# Side-chain replacements in a nanobody against a coiled coil domain-containing protein

A tryptophan on a helix marks the site considered here, on a coiled coil domain-containing protein from Pseudomonadota. Leucine, methionine and glycine residues lie around it, along with several charged side chains.

Target sequence: MSTRDEYVRKMHSLLDKGNAEIDALAARMEHAEAGARDAYQKQIATLRTQQDEARTRLESLRTASEGAWQDMKAGVELAWDAIGEALESARSRLGNK

Starting nanobody (VHH) sequence: QLQLQESGPGLVKPSETLSLTCTVSGGSILFDPNAWGWIRQPPGKGLEWIGHINVFGDTKYNPSLENRVTISVDTSKNQFSLKLSSVTAADTAVYYCARFDSISGLVDHRGQGTLVTVSS

A model of the two together, with the target as the first chain:
Amino acid sequence: MSTRDEYVRKMHSLLDKGNAEIDALAARMEHAEAGARDAYQKQIATLRTQQDEARTRLESLRTASEGAWQDMKAGVELAWDAIGEALESARSRLGNK
Amino acid sequence: QLQLQESGPGLVKPSETLSLTCTVSGGSILFDPNAWGWIRQPPGKGLEWIGHINVFGDTKYNPSLENRVTISVDTSKNQFSLKLSSVTAADTAVYYCARFDSISGLVDHRGQGTLVTVSS
């Protein structure tokens, strides 16, 4: 397995785990009070859009030329960091009641 | 608040593999872009960096140890580990797990340390 394949596999694993965390958050909001539910739905929608954006950047990396793909890592990792920050913010908001 | 705790055997026989685990609480390895790794302090000597790894799989090891060191992450258990093979008495030290800030490269959180003695 090539080094690019290993990186892509690792990043898919991270994105899958991120998706599982988003699903868990969505399940928690089913029992949220009506006044908060709309805000949580917007946060979930944003997180799923960020997941899609990260997967798009990862696909571009996977299909890039051999000389270019390593330069694309920073963009994929930045997209992952954005998802992580948004998830931590959403979880903190739920814990700050 | 982020806390790191070392665990593992305190006594290892020469030529065997030293194996330590660090359990992270108060934070998530999965979502943390910083590096996780190990430092050690042999008796009467200064601190020696061993290496670190981040969630993306980027590893860096001290060149003097790299042939014998493996650091790995288990995001499901929120843990990372050290394996140091073919140990000798020179590997006796207090071992600390640590988080290394991705920007500065400096340790910003560290465990309390665990003494590992290499002895027959």

Numbering is sequential along each chain and follows no antibody scheme. The tryptophan is target W80, and in the starting complex it meets nanobody residues L30 and F31 of the CDR1 loop and F56 of CDR2. All structures and outcomes here are computed; none comes from experiment. Each mutant is made from the current lead, the best nanobody up to that point, and compared with it.

## 1. F31A and P33K

The CDR1 replacements F31A and P33K together come out behind the starting design in the prediction. F31 rests against target E21, W80, G84 and L87, while P33 only grazes target D81. The mutant cannot be placed reliably. Losing the phenyl ring is a plausible cause, but its effect cannot be separated from that of the new lysine.

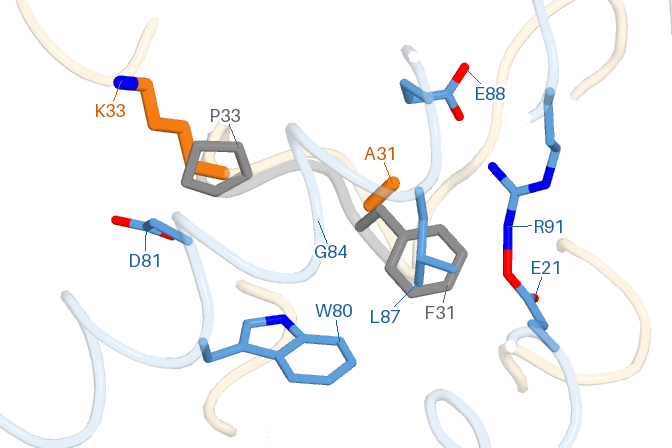
F31A and P33K near target E21, W80, D81 and L87, with old side chains gray, new ones orange and target residues blue. Here and below, any dashes link polar atoms that lie close in one sampled model; the discussion ignores those that don't recur across predictions.

## 2. F56K

With F56K in CDR2, the mutant falls behind in the prediction. The original ring lies against target M11, L14, E77 and W80, a largely nonpolar patch. Lysine could in principle pair with target E77, but no dependable pose emerges, suggesting that a flexible, charged chain is a poor substitute for the ring.

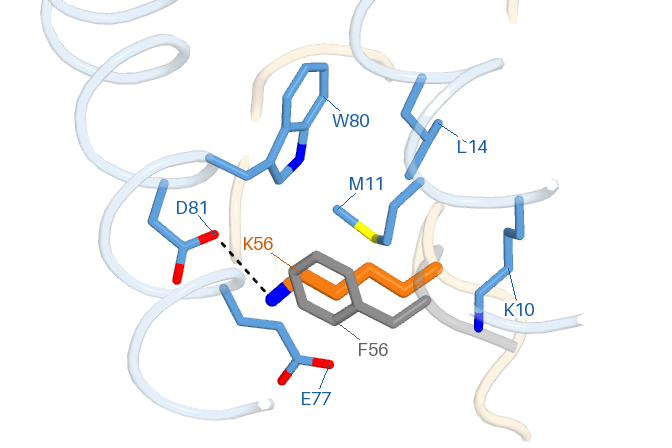
F56K beside target M11, L14, E77 and W80.

## 3. L30W

The prediction puts L30W, in CDR1, behind the current lead. L30 fits against target K17 and W80, and its backbone forms a hydrogen bond to that tryptophan. The mutant's placement is uncertain. Since the new side chain is still hydrophobic, its bulk and shape are the likelier difficulty.

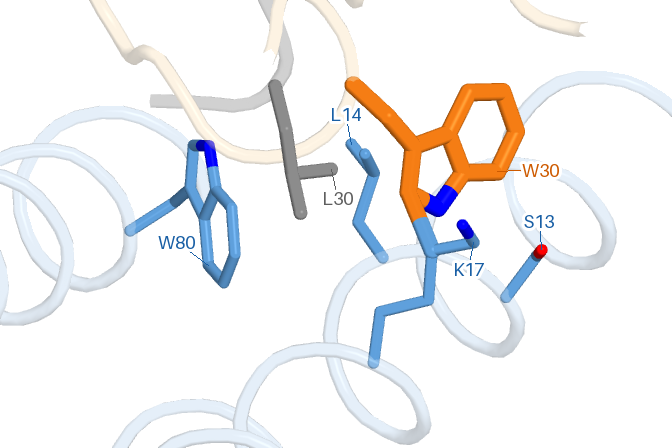
L30W with target L14, K17 and W80.

## 4. L30T

L30T puts a smaller residue at the same position and comes out behind in the prediction. Leucine's contacts with target K17 and W80 give way to an unresolved pose. Threonine is polar and branches close to the backbone, so it probably cannot cover the same nonpolar surface.

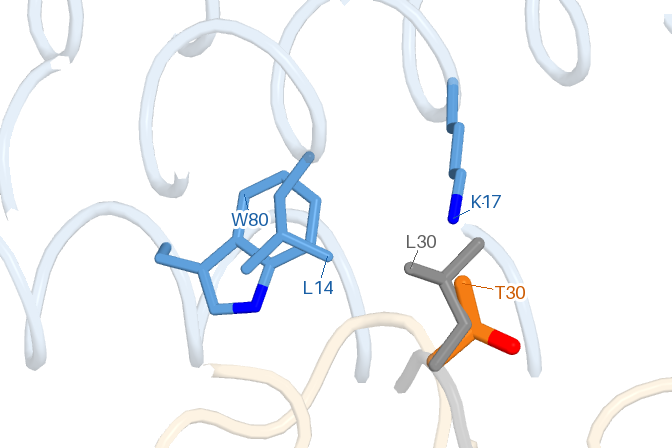
L30T with target L14, K17 and W80.

## 5. V55Q

In CDR2, V55Q leaves the mutant behind in the prediction. V55 sits against target L14, which nanobody F56 also touches, and the glutamine version has no well-defined pose. A longer chain ending in an amide may be ill suited to this small hydrophobic contact.

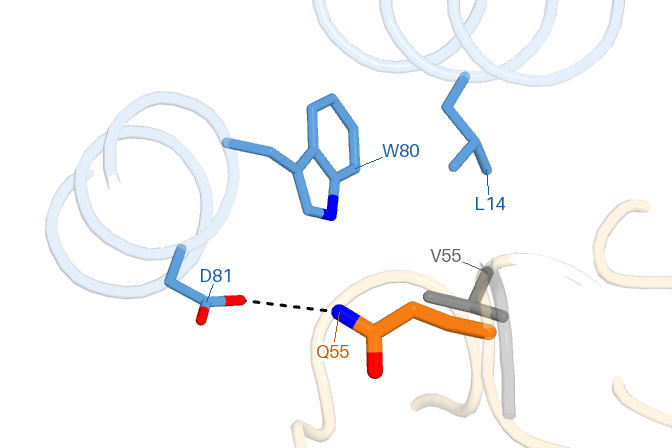
V55Q near target L14, W80 and D81.

## 6. F56N

The F56N mutant is predicted to come out behind. It gives up the ring that meets target M11, L14, E77 and W80, and where it would sit is unclear. Neutral asparagine fails as lysine does, which points to lost hydrophobic packing more than to charge alone.

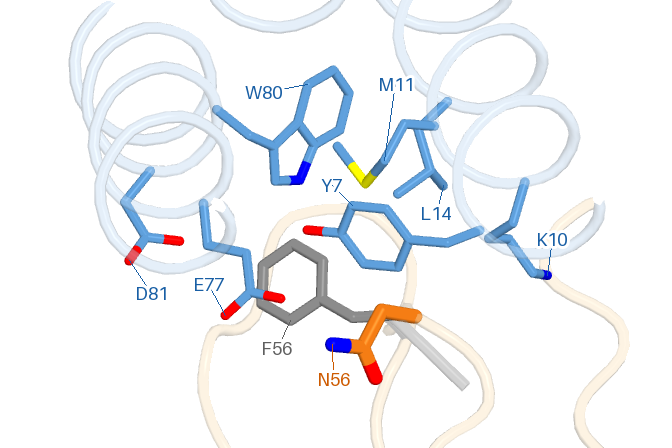
F56N laid onto the earlier design's pose, with target M11, L14, E77 and W80.

## 7. F31A and F56K

Combining F31A with F56K gives a mutant that lands behind in the prediction. Both phenylalanines touch target W80, one from CDR1 and one from CDR2, and without them no convincing complex is modelled. F56K is already unfavorable alone, so this pair says little about alanine itself.

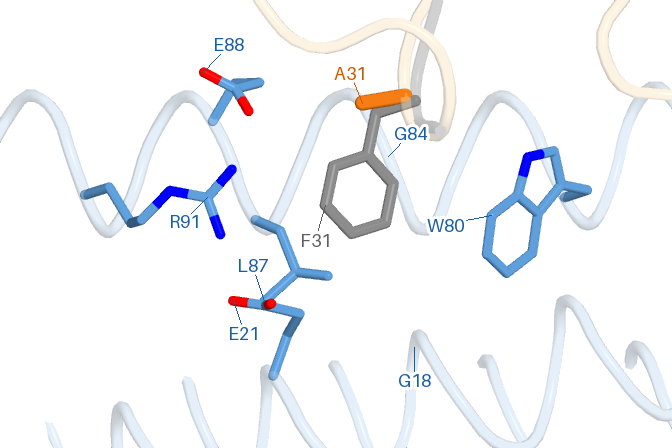
F31A laid onto the earlier design's pose, with target E21, W80, G84 and L87.

## 8. F31R and F56K

F31R and F56K, both positively charged, come out behind in the prediction, and the starting design remains the current lead. The original rings touch target E21 and E77 respectively, yet the basic replacements yield no reliable pose. The nearby acids apparently do not make up for the packing lost around target W80.

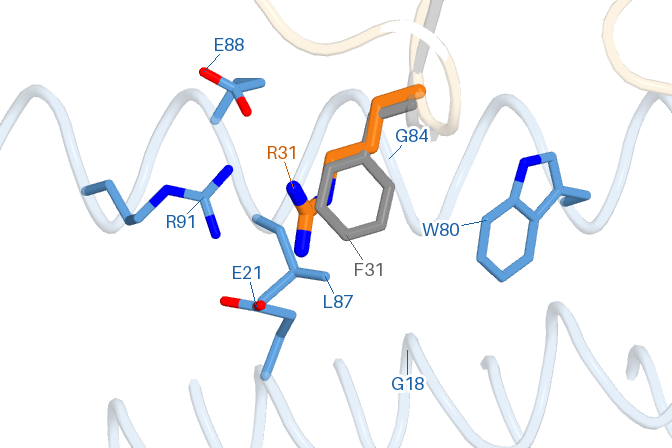
F31R laid onto the earlier design's pose, with target E21, W80, G84 and L87.

## 9. I103D

I103D, in CDR3, comes out ahead in the prediction and is carried forward. Neither isoleucine nor aspartate keeps a consistent contact with the target, so the contacts do not explain the gain. An indirect effect on the loop's shape or its exposure to water is possible.

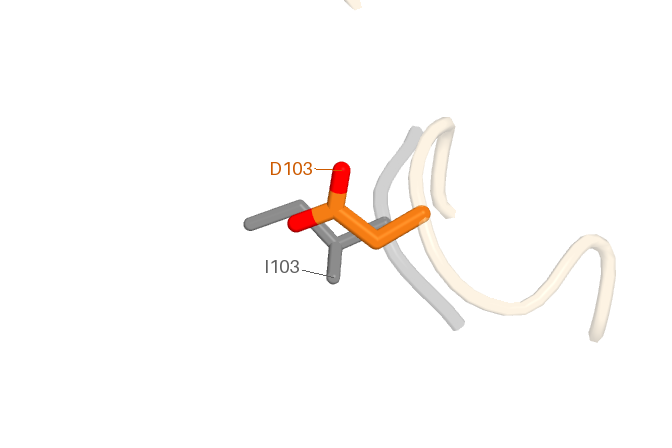
I103D, with no target residue close enough to be drawn.

## 10. P33I

The CDR1 replacement P33I moves the mutant far ahead in the prediction and joins I103D in the current lead. Where proline only brushes target D81, isoleucine settles against it. The larger side chain may fill a gap beside the helix, and removing proline's ring may also free the loop backbone.

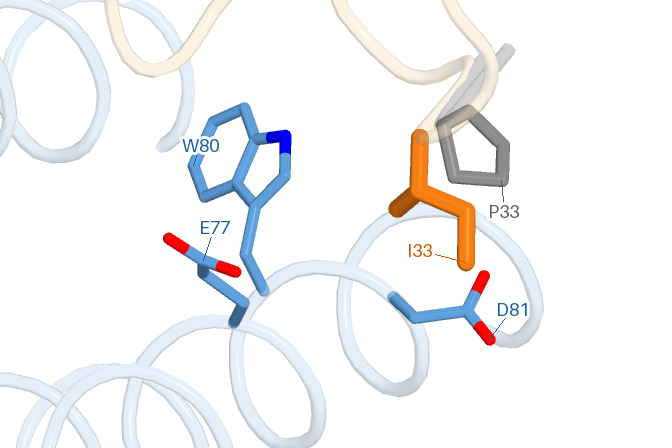
P33I beside target E77, W80 and D81.

## 11. L30D and V55L

Together, L30D and V55L come out far behind in the prediction. In the current lead, L30 meets target K17 and W80, and V55 meets target L14; the mutant has no trustworthy pose. Aspartate brings charge into a hydrophobic contact, and leucine may crowd the space valine occupies. Either could contribute.

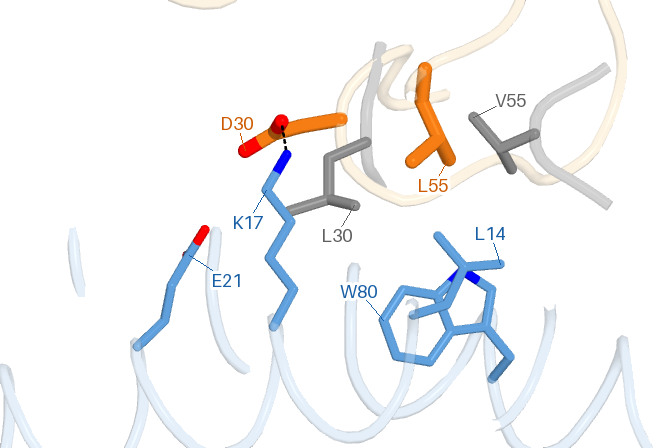
L30D and V55L with target L14, K17, E21 and W80.

## 12. K60N

K60N removes a positive charge from CDR2, and the prediction places it behind the current lead. Neither lysine nor asparagine engages the target steadily, which leaves the loss without an evident cause at the interface.

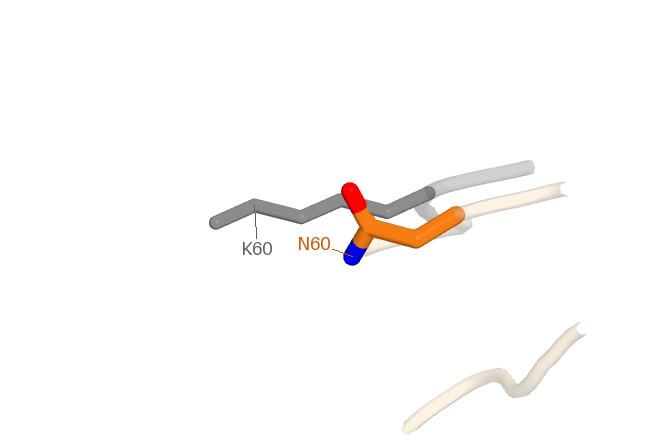
K60N, with no target residue within drawing distance.

## 13. A35Y

A35Y, in CDR1, comes out about level in the prediction and is not retained. Position 35 makes no lasting target contact as alanine or as tyrosine, so the added ring seems to find nothing on the target to cover.

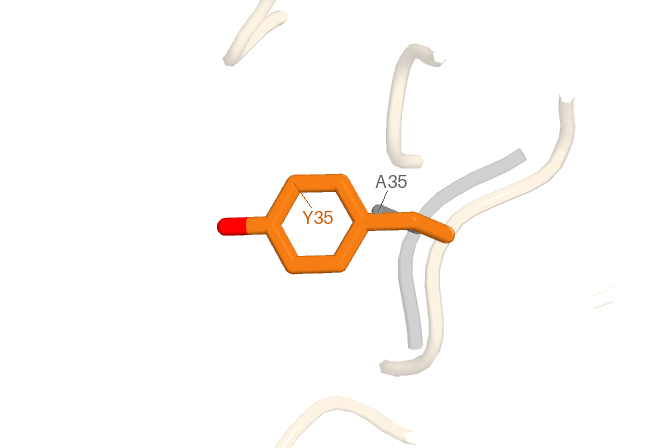
A35Y, with no target residue near enough to show.

## 14. F31M and V55A

The mutant carrying F31M and V55A drops far behind in the prediction. In the current lead, F31 reaches target G18 as well as E21, W80, G84 and L87, while V55 leans on target L14. Glycines leave shallow hollows on a helix, which a flat ring may fill better than flexible methionine, and alanine offers less surface than valine. The mutant's pose is uncertain, and neither replacement is tested alone.

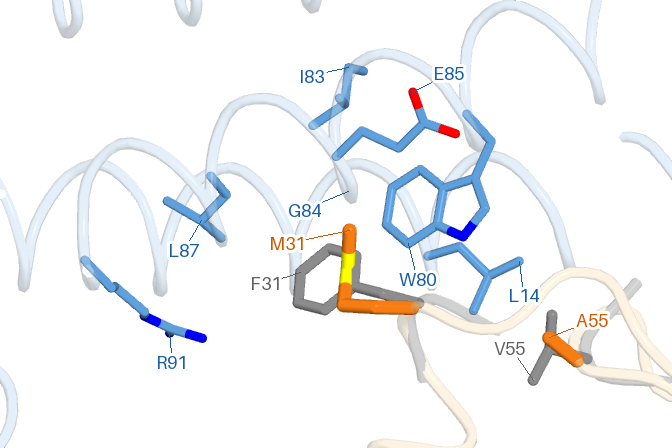
F31M and V55A laid onto the earlier design's pose, with target L14, W80, G84 and L87.

## 15. F56Y

F56Y adds a hydroxyl to the CDR2 ring and comes out far behind in the prediction. Phenylalanine's fit against target M11, L14, E77 and W80 is not recovered with any confidence. The hydroxyl may lack room or a hydrogen-bond partner. The current lead has changed since F56K and F56N, so the larger gap need not make tyrosine the poorest of these residues.

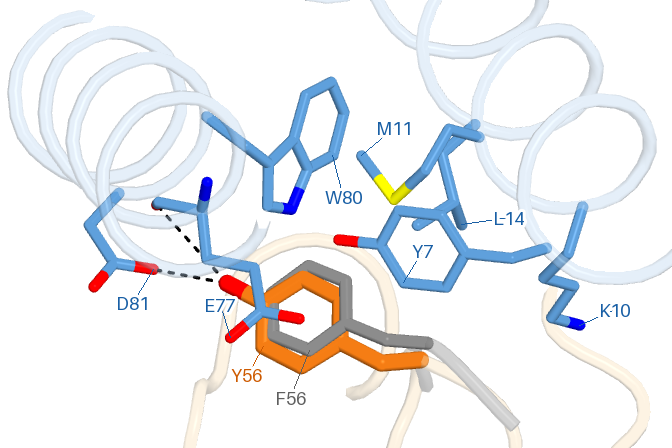
F56Y among target M11, L14, E77 and W80.

## 16. F31K and F56Y

Pairing F31K with F56Y sets the mutant far behind in the prediction. Lysine replaces the ring lying over target G18, W80, G84 and L87, tyrosine alters the one beside target M11 and L14, and no clear pose results. F56Y alone is enough for a large loss, so the lysine's share is unknown.

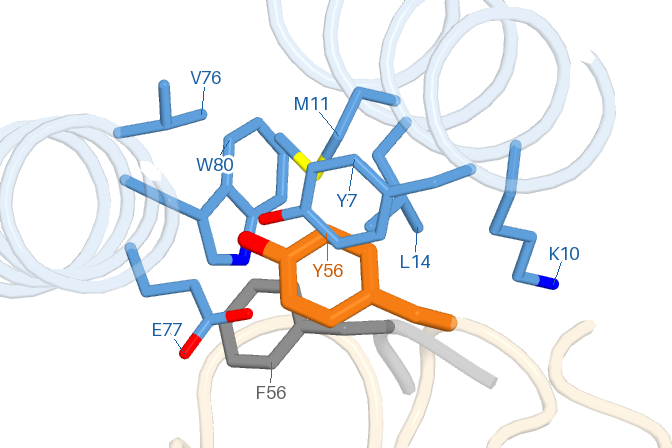
F56Y laid onto the earlier design's pose, with target M11, L14, E77 and W80.

## 17. K60N and S102R

With K60N and S102R, the mutant comes out ahead in the prediction, and both replacements enter the current lead. In CDR3, S102 has no stable target contact, whereas R102 forms a salt bridge with target E77. Position 60 still makes no steady contact. Because K60N alone falls behind on the same background, the gain is best attributed to arginine, whose long side chain can carry a positive charge to the acid.

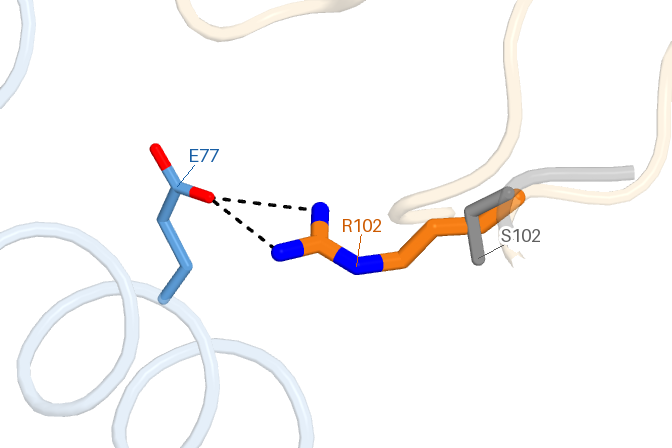
S102R with target E77.

## 18. I33Y

For I33Y, in CDR1, the predicted result is far behind the current lead. Tyrosine lies against target D81 just as isoleucine does, so the contacts alone do not account for the difference. With isoleucine favored over both proline and tyrosine, the position may need a particular size and shape.

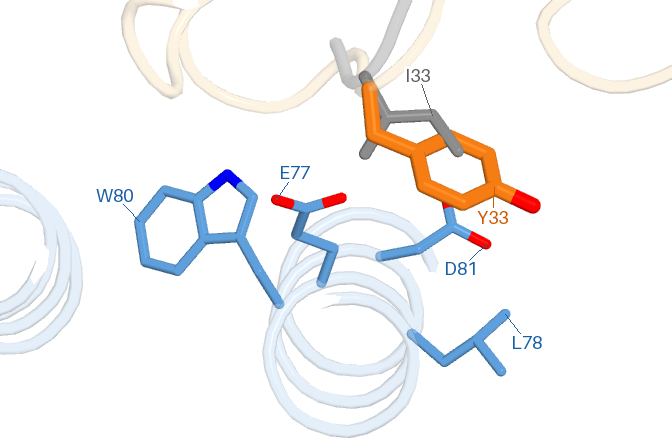
I33Y beside target E77, W80 and D81.

## 19. L30F

L30F, in CDR1, comes out far behind in the prediction. Phenylalanine keeps leucine's contacts with target K17 and W80, including the backbone hydrogen bond, and also reaches target L14. Elsewhere, however, nanobody F31 loses target G18 and E21, and nanobody framework residue T75 loses its hydrogen bond to target K17. The ring seems to gain its own contact by shifting other parts of the interface.

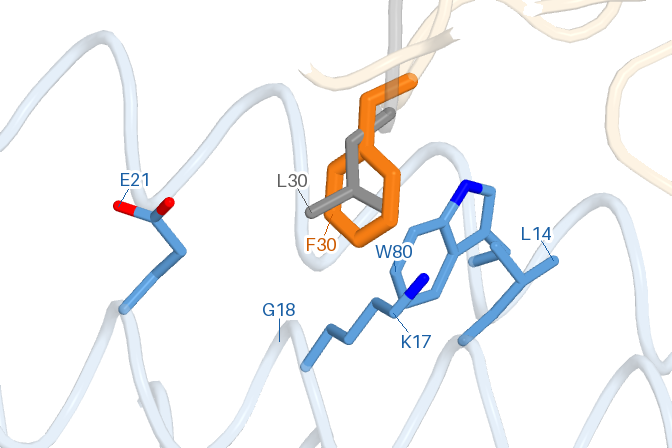
L30F with target L14, K17, G18, E21 and W80.

## The resulting design

The best design is mutant 17, which carries P33I, K60N, S102R and I103D. It comes out far ahead of the starting nanobody in the prediction, and its interface is modelled with confidence.

Final nanobody sequence: QLQLQESGPGLVKPSETLSLTCTVSGGSILFDINAWGWIRQPPGKGLEWIGHINVFGDTNYNPSLENRVTISVDTSKNQFSLKLSSVTAADTAVYYCARFDRDSGLVDHRGQGTLVTVSS

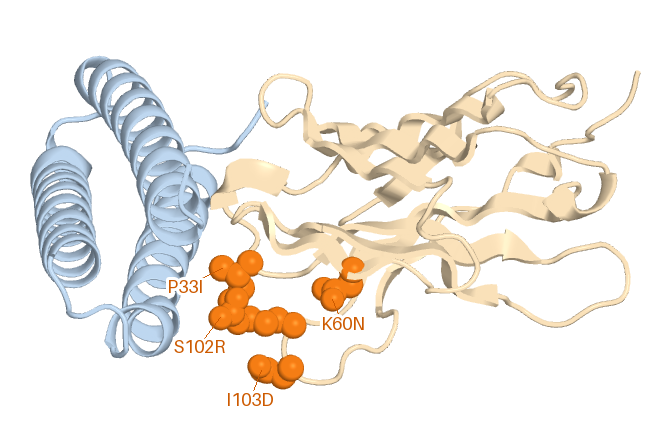
The whole final complex, with the target pale blue, the nanobody pale orange and side chains that differ from the start as orange spheres.

## What the target wants from a binder

The predictions favor a closely fitted hydrophobic cluster around target W80 and L14, supplied by nanobody L30, F31, V55 and F56. Leucine is preferred at position 30 over threonine and the larger aromatics. Position 56 favors an unsubstituted phenyl ring, and position 55 favors compact valine over glutamine. Phenylalanine appears to suit position 31, over the target's glycines, although it is only ever replaced alongside another residue.

Around this cluster, the predictions favor isoleucine at nanobody position 33, against target D81, and arginine at 102, paired with target E77. The final model also has a hydrogen bond from nanobody T75 to target K17 and a salt bridge from nanobody D58 to target K73, though D58 remains near the like charge of target E77. Neither of those nanobody positions is varied. Aspartate at 103 is favored for reasons the contacts do not reveal.

For predicted binding, the replacements to avoid are charged or polar groups within the hydrophobic cluster, even where an opposite charge lies nearby, and aromatic bulk at nanobody positions 30 and 33. Added charge fares better in CDR3, where it can reach a target acid while the packing around target W80 stays intact.